# An antibody interface on a bacterial helix-turn-helix protein

The surface covered by this antibody Fv spanned a group of helices, neighbouring strands and an arginine-bearing loop, mixing charged side chains with exposed aromatic rings. It belonged to a bacterial helix-turn-helix domain-containing protein.

Target sequence: MHELDDRWLSVDEISQYLGVSSDSVYRWIDKHRMPAHKVGRFWKFKKTEVDDWVRGGGASDQANKGGRGA

Starting design: VH: QVQLVQSGAEVKKPGASVKVSCKGSGYYIRYYETHWVRQAPGQRLEWIGEILALNDDIKYNQKFKGRVTLTVDISASTAYMELSSLRSEDTAVYYCARLLKHGELDIWGQGTLVTVSS VL: DVVMTQSPLSLPVTPGEPASISCRSSQSLLTDFGDTGLNWYLQKPGQSPQLLIYGVSNRASGVPDRFSGSGSGTDFTLKISRVEAEDVGVYYCMQVKDDTHTFGQGTKVEIK

Co-folded model of the target and the binder:
Amino acid sequence: MHELDDRWLSVDEISQYLGVSSDSVYRWIDKHRMPAHKVGRFWKFKKTEVDDWVRGGGASDQANKGGRGA
Amino acid sequence: QVQLVQSGAEVKKPGASVKVSCKGSGYYIRYYETHWVRQAPGQRLEWIGEILALNDDIKYNQKFKGRVTLTVDISASTAYMELSSLRSEDTAVYYCARLLKHGELDIWGQGTLVTVSS
Amino acid sequence: DVVMTQSPLSLPVTPGEPASISCRSSQSLLTDFGDTGLNWYLQKPGQSPQLLIYGVSNRASGVPDRFSGSGSGTDFTLKISRVEAEDVGVYYCMQVKDDTHTFGQGTKVEIK
């Protein structure tokens, strides 16, 4: 069982994994539909969901314009 | 520099309402929970509720059920707490505070004294 | 509701001596995600509360290393290794588990 692969990551952990600031993570939740789960007061992330979102181009501003069309 | 600046002291009669403002600067208020805490004279700190504008998440201490309303004006970078049907036991200093990612209230406003007297 | 109980409620201390404050919760503060939702605050006379310790043992920015926190589950301790005059005030523990948040009664630390 890998710690990161099998558990819920905090904002600190996911931001460190992606090499970005916490504010970037909040902006991605807000503006880019980054997969995130608010559990009580803590934002939690599944690494596999975030990896899929990154591979789909979700972190890019251009990718949101061409997304699923909403 | 991050700071929270609250509106001035209020004197109210029983049955009235009060609305306390909390202006945050140095950060984007939409992304951070604003918590409200009060302290009656000689009493412990008491949590009132919290609001996160990012996802419209609002929670209240059940003790205040139906009497408290929390809002955020993102463009003014200001959180508000309105407490209605005031009673003398609502006399307290009311604080706003910002929640950070580890569940810590790192920055607090200066406090707003609300006095409820007949 | 999680009840937080502090002891002692009043703690007179001679400058330079240690102080220890206990906080007990009515239920475990360990979350399903491995976080422990216990923070410590100091309210100096006439001031707003200020954060000292978050997550049991992590000092907030600018907090001197004479302050330390420890504990787990339901029992927690704040220690001041050498009390200074500027440390007077009321110390509160706060639980931040789930949707409820409650403070202990406060421990008033005074210099003799």

All structures and binding outcomes here were computed, and none was measured. Antibody residues are marked HC (heavy chain) or LC (light chain), while unmarked residues belong to the target. Numbering runs sequentially along each chain and follows no antibody scheme. Each design was made from and compared with the reference, the best design up to that point.

## Aromatic contacts and the R41 loop

The paired change HC Y32->R / LC F33->V was predicted to diminish binding. The tyrosine had hydrogen-bonded to D23 and rested against Y26, while the phenylalanine had lain against W8, V39 and K44. Losing these rings may have been costly, but the model found no reliable pose, and neither change could be blamed alone.

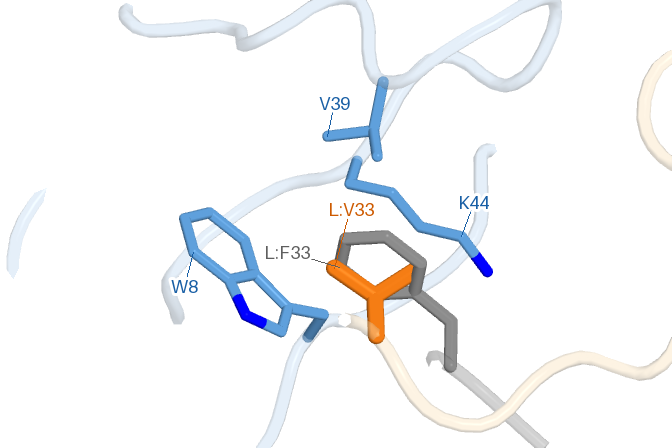
LC F33->V near W8, V39 and K44, with the old side chain in gray, the new one in orange and target residues in blue. Each close-up shows one of several predicted models, with close polar atoms joined by dashes; a bond that most other predictions lack is treated as absent in the text.

HC G103->P was also predicted to bind worse than the start. Glycine had only grazed R41 and F42, and the proline design could not be placed with confidence. Proline adds bulk and restricts the backbone, either of which might have disturbed CDR-H3.

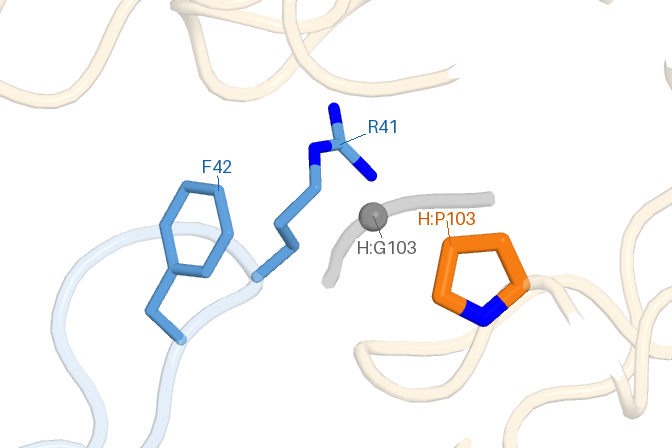
HC G103->P beside R41 and F42, with the variant laid onto the earlier design's pose.

LC H101->V was predicted to boost binding and became the reference. Histidine had touched and hydrogen-bonded to R41, whereas valine scarcely reached it. However, R41 gained a salt bridge with HC E33 and a hydrogen bond from the backbone of LC T100. The smaller side chain may have let the arginine settle among better partners.

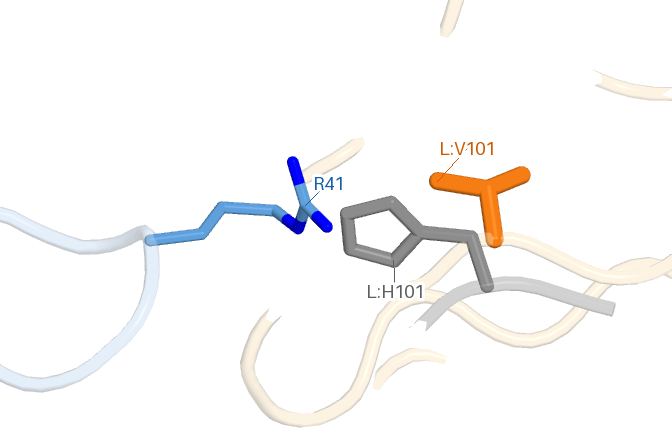
LC H101->V beside target residue R41.

## The helical face and the surroundings of R41

With HC Y31->V, the design was less likely to bind, by the model. This CDR-H1 tyrosine had covered Y26, R27 and D30, and valine no longer reached R27. A salt bridge between HC D57 and K38 also disappeared. New contacts from HC Y28 to D30 and K31, and from HC L52 to K38, apparently did not compensate.

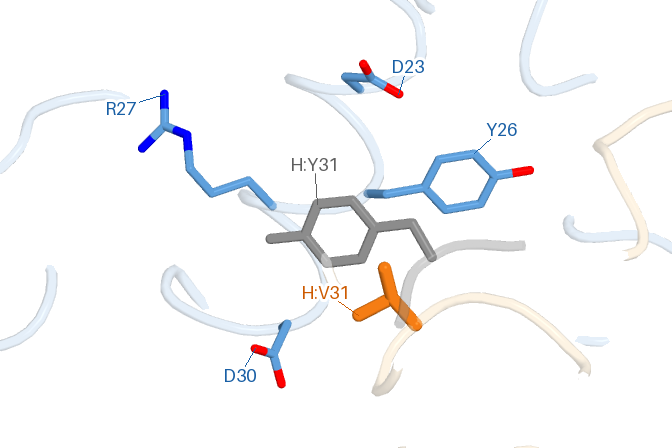
HC Y31->V with D23, Y26, R27 and D30.

HC L100->G / LC V96->G was predicted to bind better, and both changes were carried forward. HC position 100 made no lasting target contact before or after. At LC position 96, valine's contact with R41 gave way to a backbone hydrogen bond, and LC V101 now lay against the arginine. The salt bridges from HC E33 to R41 and HC D57 to K38 were lost, but so was a close approach between the like charges of HC K59 and K38. Better backbone access to R41 may have helped, although neither glycine was tested alone.

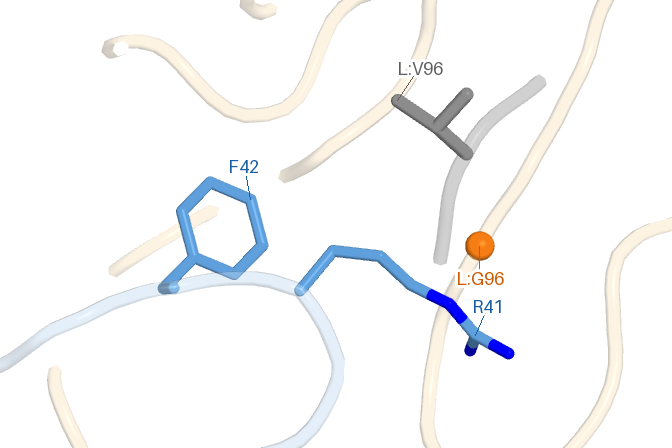
LC V96->G next to R41 and F42.

HC G103->D was predicted to diminish binding sharply. Aspartate pressed against R41 and F42, which glycine had only brushed, and R41 gained contact with HC E50 while losing it with LC V101. Despite the opposite charges, aspartate formed no salt bridge with the arginine. Together with the proline result, this suggested a need for glycine's small size or backbone freedom.

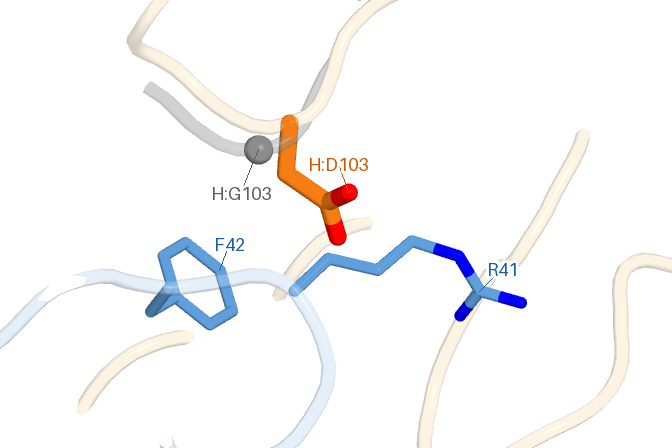
HC G103->D beside R41 and F42.

## The strands and helices on either side

Predicted binding fell with LC D35->T. The CDR-L1 aspartate had touched F42 and formed a salt bridge with K44, while neutral threonine held no stable contact. LC V101 also parted from R41, though HC D57 regained its bridge to K38. Which of these shifts mattered was unclear.

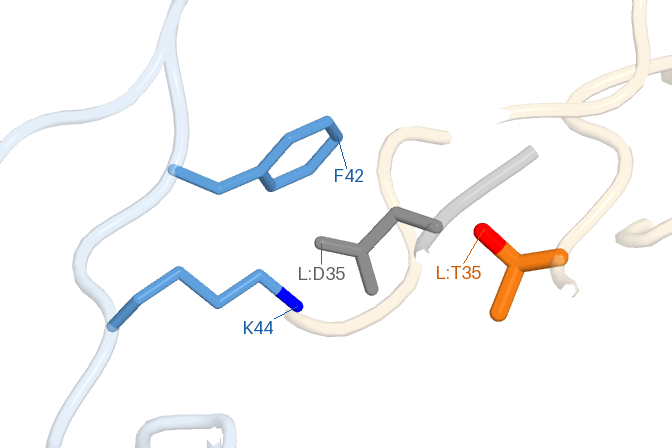
LC D35->T with F42 and K44.

HC Y31->M left predicted binding about the same and was not kept. Methionine retained Y26 and D30 and exchanged R27 for the nonpolar I29. HC Y28 gained a hydrogen bond to D30, and HC E33 a salt bridge to R41. These gains may have balanced the loss of the ring.

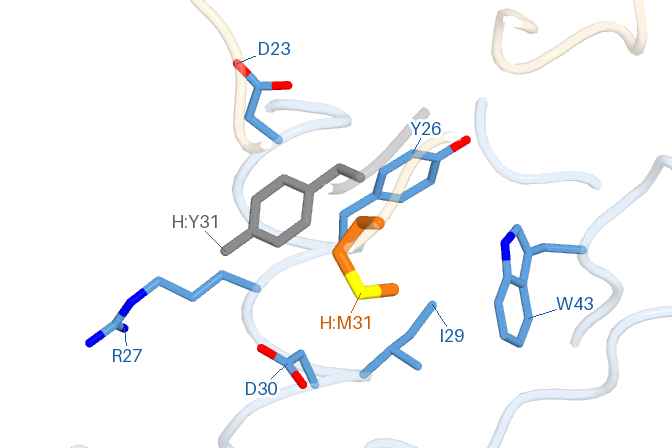
HC Y31->M among D23, Y26, R27, I29, D30 and W43.

The design carrying HC Y31->L was predicted to bind worse. Leucine touched the same residues as methionine, but HC Y32 lost its hydrogen bond to D23 and HC L54 lost contact with D30. Leucine's shape may have suited its neighbours less well, though its own contacts did not explain the difference.

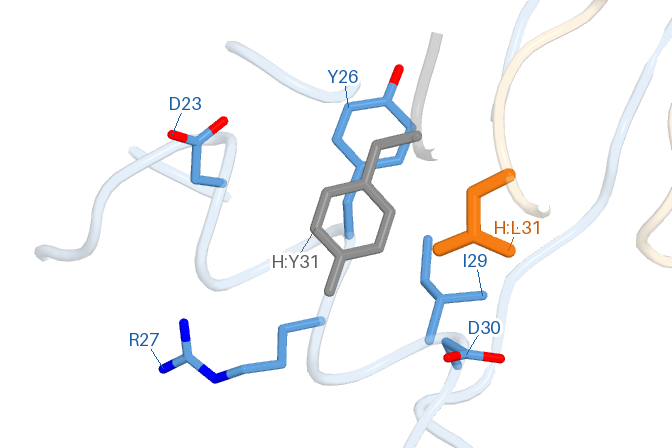
HC Y31->L with D23, Y26, R27, I29 and D30.

LC F33->P made binding less likely, by the model. Proline retained W8 but gave up V39 and K44, and elsewhere HC K101 sat less closely against D12. A compact ring tied to the backbone probably could not reach the strand surface as phenylalanine had.

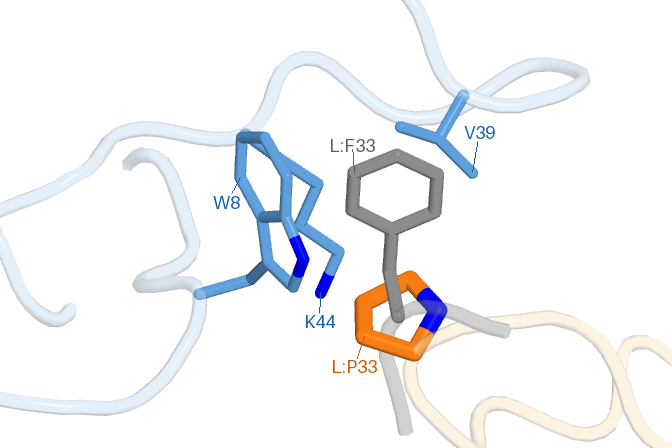
LC F33->P near W8, V39 and K44.

## CDR-H3 and CDR-L3

The charge reversal HC K101->D had little effect on predicted binding, so lysine stayed. Its salt bridge with D12 was lost, but aspartate touched V11 and hydrogen-bonded to S22 and Y26. These nearby hydroxyl groups apparently offered a comparable set of polar partners.

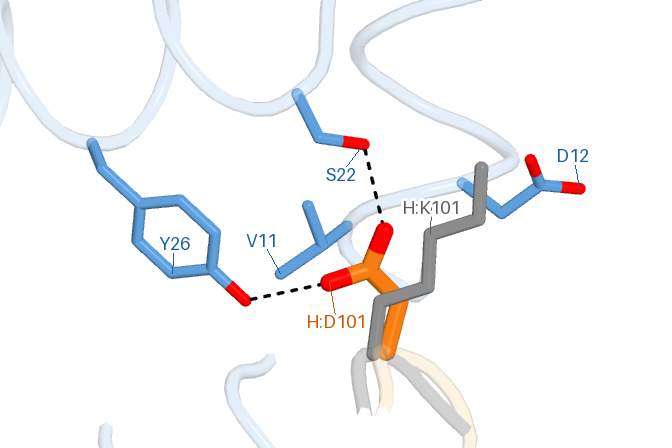
HC K101->D with V11, D12, S22 and Y26.

LC T100->Q was predicted to bind about as well as the reference and was not retained. The backbone hydrogen bond to R41 dwindled to a glancing contact, while HC R30 settled against D30. That hydrogen bond thus seemed dispensable, or its loss was offset.

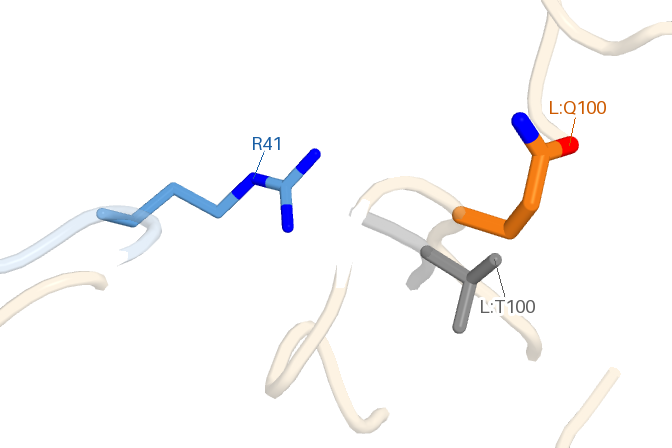
LC T100->Q beside R41.

## CDR-H1 and the charged residues around it

HC Y31->V, now made on the reference carrying HC G100 and LC G96, was predicted to boost binding and was carried forward. Valine gave up tyrosine's contact with R27, nestled against Y26, I29 and D30, and hydrogen-bonded to W43 through its backbone. HC Y28 came to cover Y26, R27 and D30. These gains apparently outweighed the lost links from HC Y32 to D23, HC L54 to D30 and LC F33 to K44. The same change had earlier reached neither I29 nor W43 and had diminished predicted binding, so the intervening glycines may have allowed the antibody to sit differently.

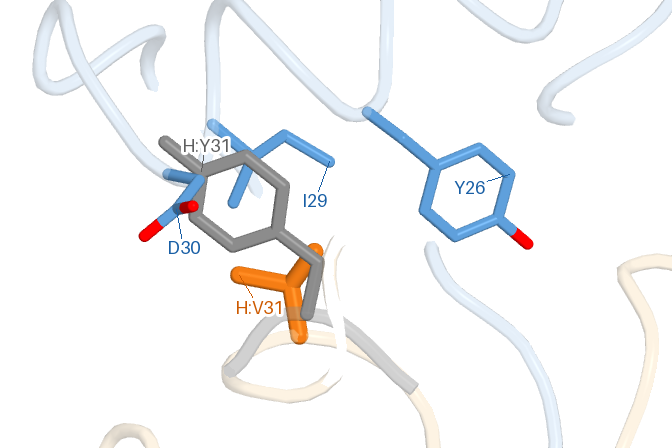
HC Y31->V with Y26, I29 and D30, with the old binder laid onto the new pose.

The model judged HC R30->K less likely to bind. Lysine preserved the salt bridge with D30 but lacked arginine's hydrogen bond to that residue's backbone. HC V31 also lost I29 and W43, although HC Y28 and HC Y32 gained hydrogen bonds. Arginine's broad guanidinium group may have positioned the loop in a way that charge alone could not.

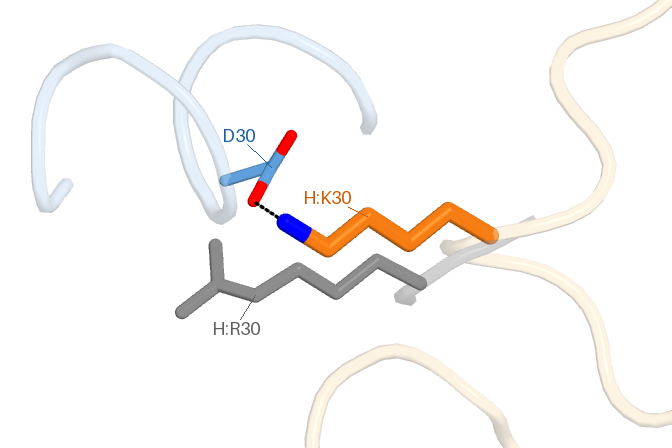
HC R30->K beside D30.

HC E33->T / HC H102->W was predicted to bind worse. Glutamate had formed salt bridges with K38 and R41, whereas threonine merely skimmed K38. Tryptophan leaned on D12 without histidine's hydrogen bond. Both changes removed polar partners from charged target residues, a plausible cost, but their separate effects were unresolved.

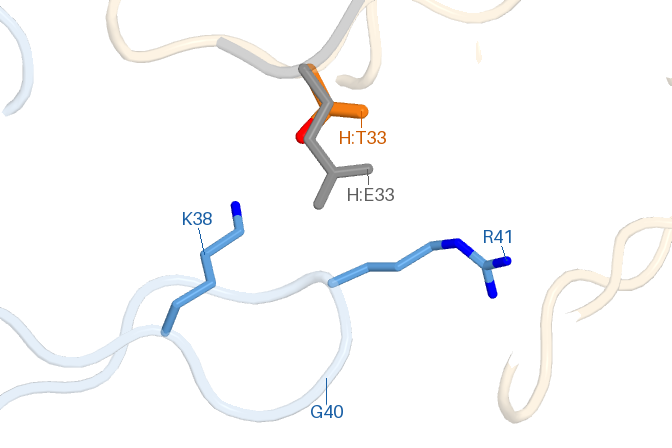
HC E33->T with K38, G40 and R41.

## CDR-L1 against the strands

Predicted binding was essentially unchanged by LC F33->I, and phenylalanine stayed. In this reference the ring touched W8 and V39, and isoleucine kept only V39. Since proline had kept only W8 and fared worse, hydrophobic contact with V39 may have mattered more than aromaticity.

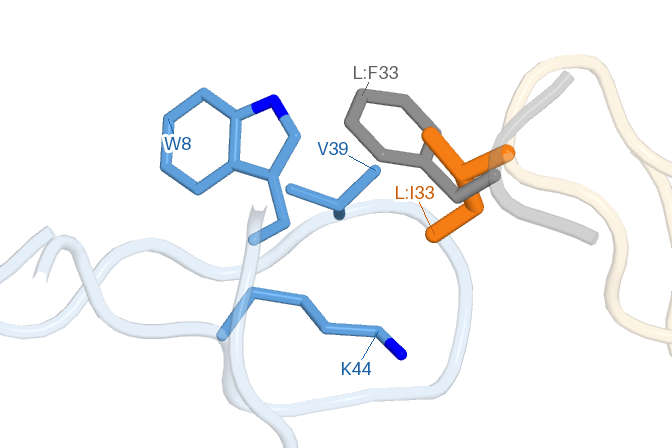
LC F33->I near W8, V39 and K44.

LC D35->K was about as likely to bind as the reference, by the model, and was not adopted. Lysine lost aspartate's contact with F42 and its salt bridge to K44, while LC F33 regained contact with K44. Threonine had lost the same interactions and fared worse on an earlier reference. The contacts did not clearly explain that contrast.

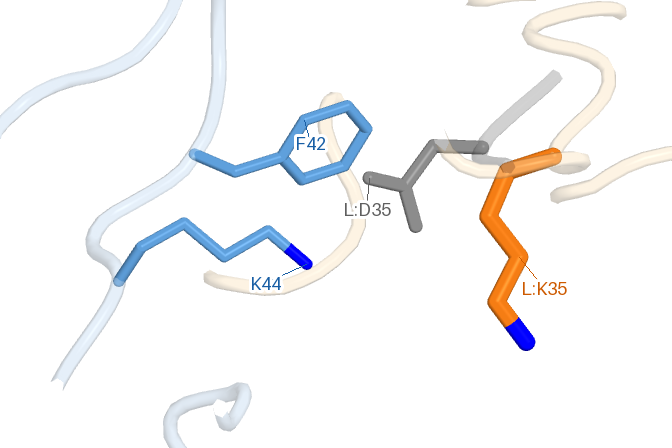
LC D35->K with F42 and K44.

## The whole interface

The best design overall carried HC Y31->V / HC L100->G / LC V96->G / LC H101->V. It was predicted to bind far better than the start, and its interface was modelled with confidence.

Final design: VH: QVQLVQSGAEVKKPGASVKVSCKGSGYYIRVYETHWVRQAPGQRLEWIGEILALNDDIKYNQKFKGRVTLTVDISASTAYMELSSLRSEDTAVYYCARLGKHGELDIWGQGTLVTVSS VL: DVVMTQSPLSLPVTPGEPASISCRSSQSLLTDFGDTGLNWYLQKPGQSPQLLIYGVSNRASGVPDRFSGSGSGTDFTLKISRVEAEDVGVYYCMQGKDDTVTFGQGTKVEIK

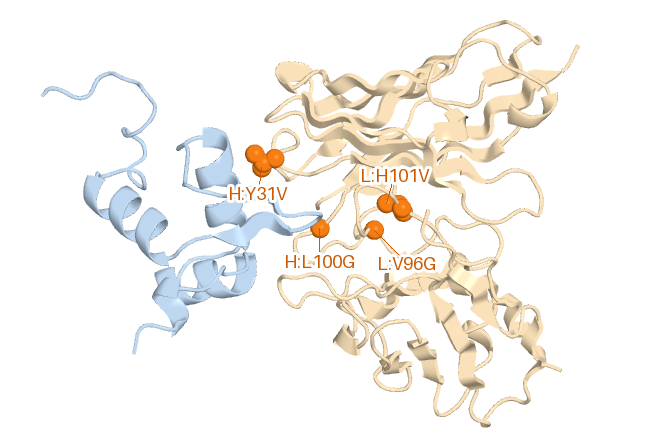
The whole final complex, with the target in pale blue, the binder in pale orange and side chains that differ from the start as orange spheres.

Around R41, the predictions favored room and oxygen partners: valine at LC 101, glycine at HC 103, and the glycines at LC 96 and HC 100 as a pair. The arginine was then held by HC E33, HC E50 and the CDR-L3 backbone. On the helical face, they favored arginine at HC 30 against D30 and, only once the paired glycines were present, valine at HC 31, with HC Y28 alongside. Along the strands, they favored a sizeable hydrophobic residue at LC 33 that could reach V39.

Either lysine or aspartate was tolerated at HC 101 and LC 35, although threonine at LC 35 was disfavored where it was tried. The predictions argued most strongly against aspartate at HC 103. They also disfavored proline there or at LC 33, lysine at HC 30, leucine at HC 31, and the joint removal of the polar contacts made by HC E33 and HC H102.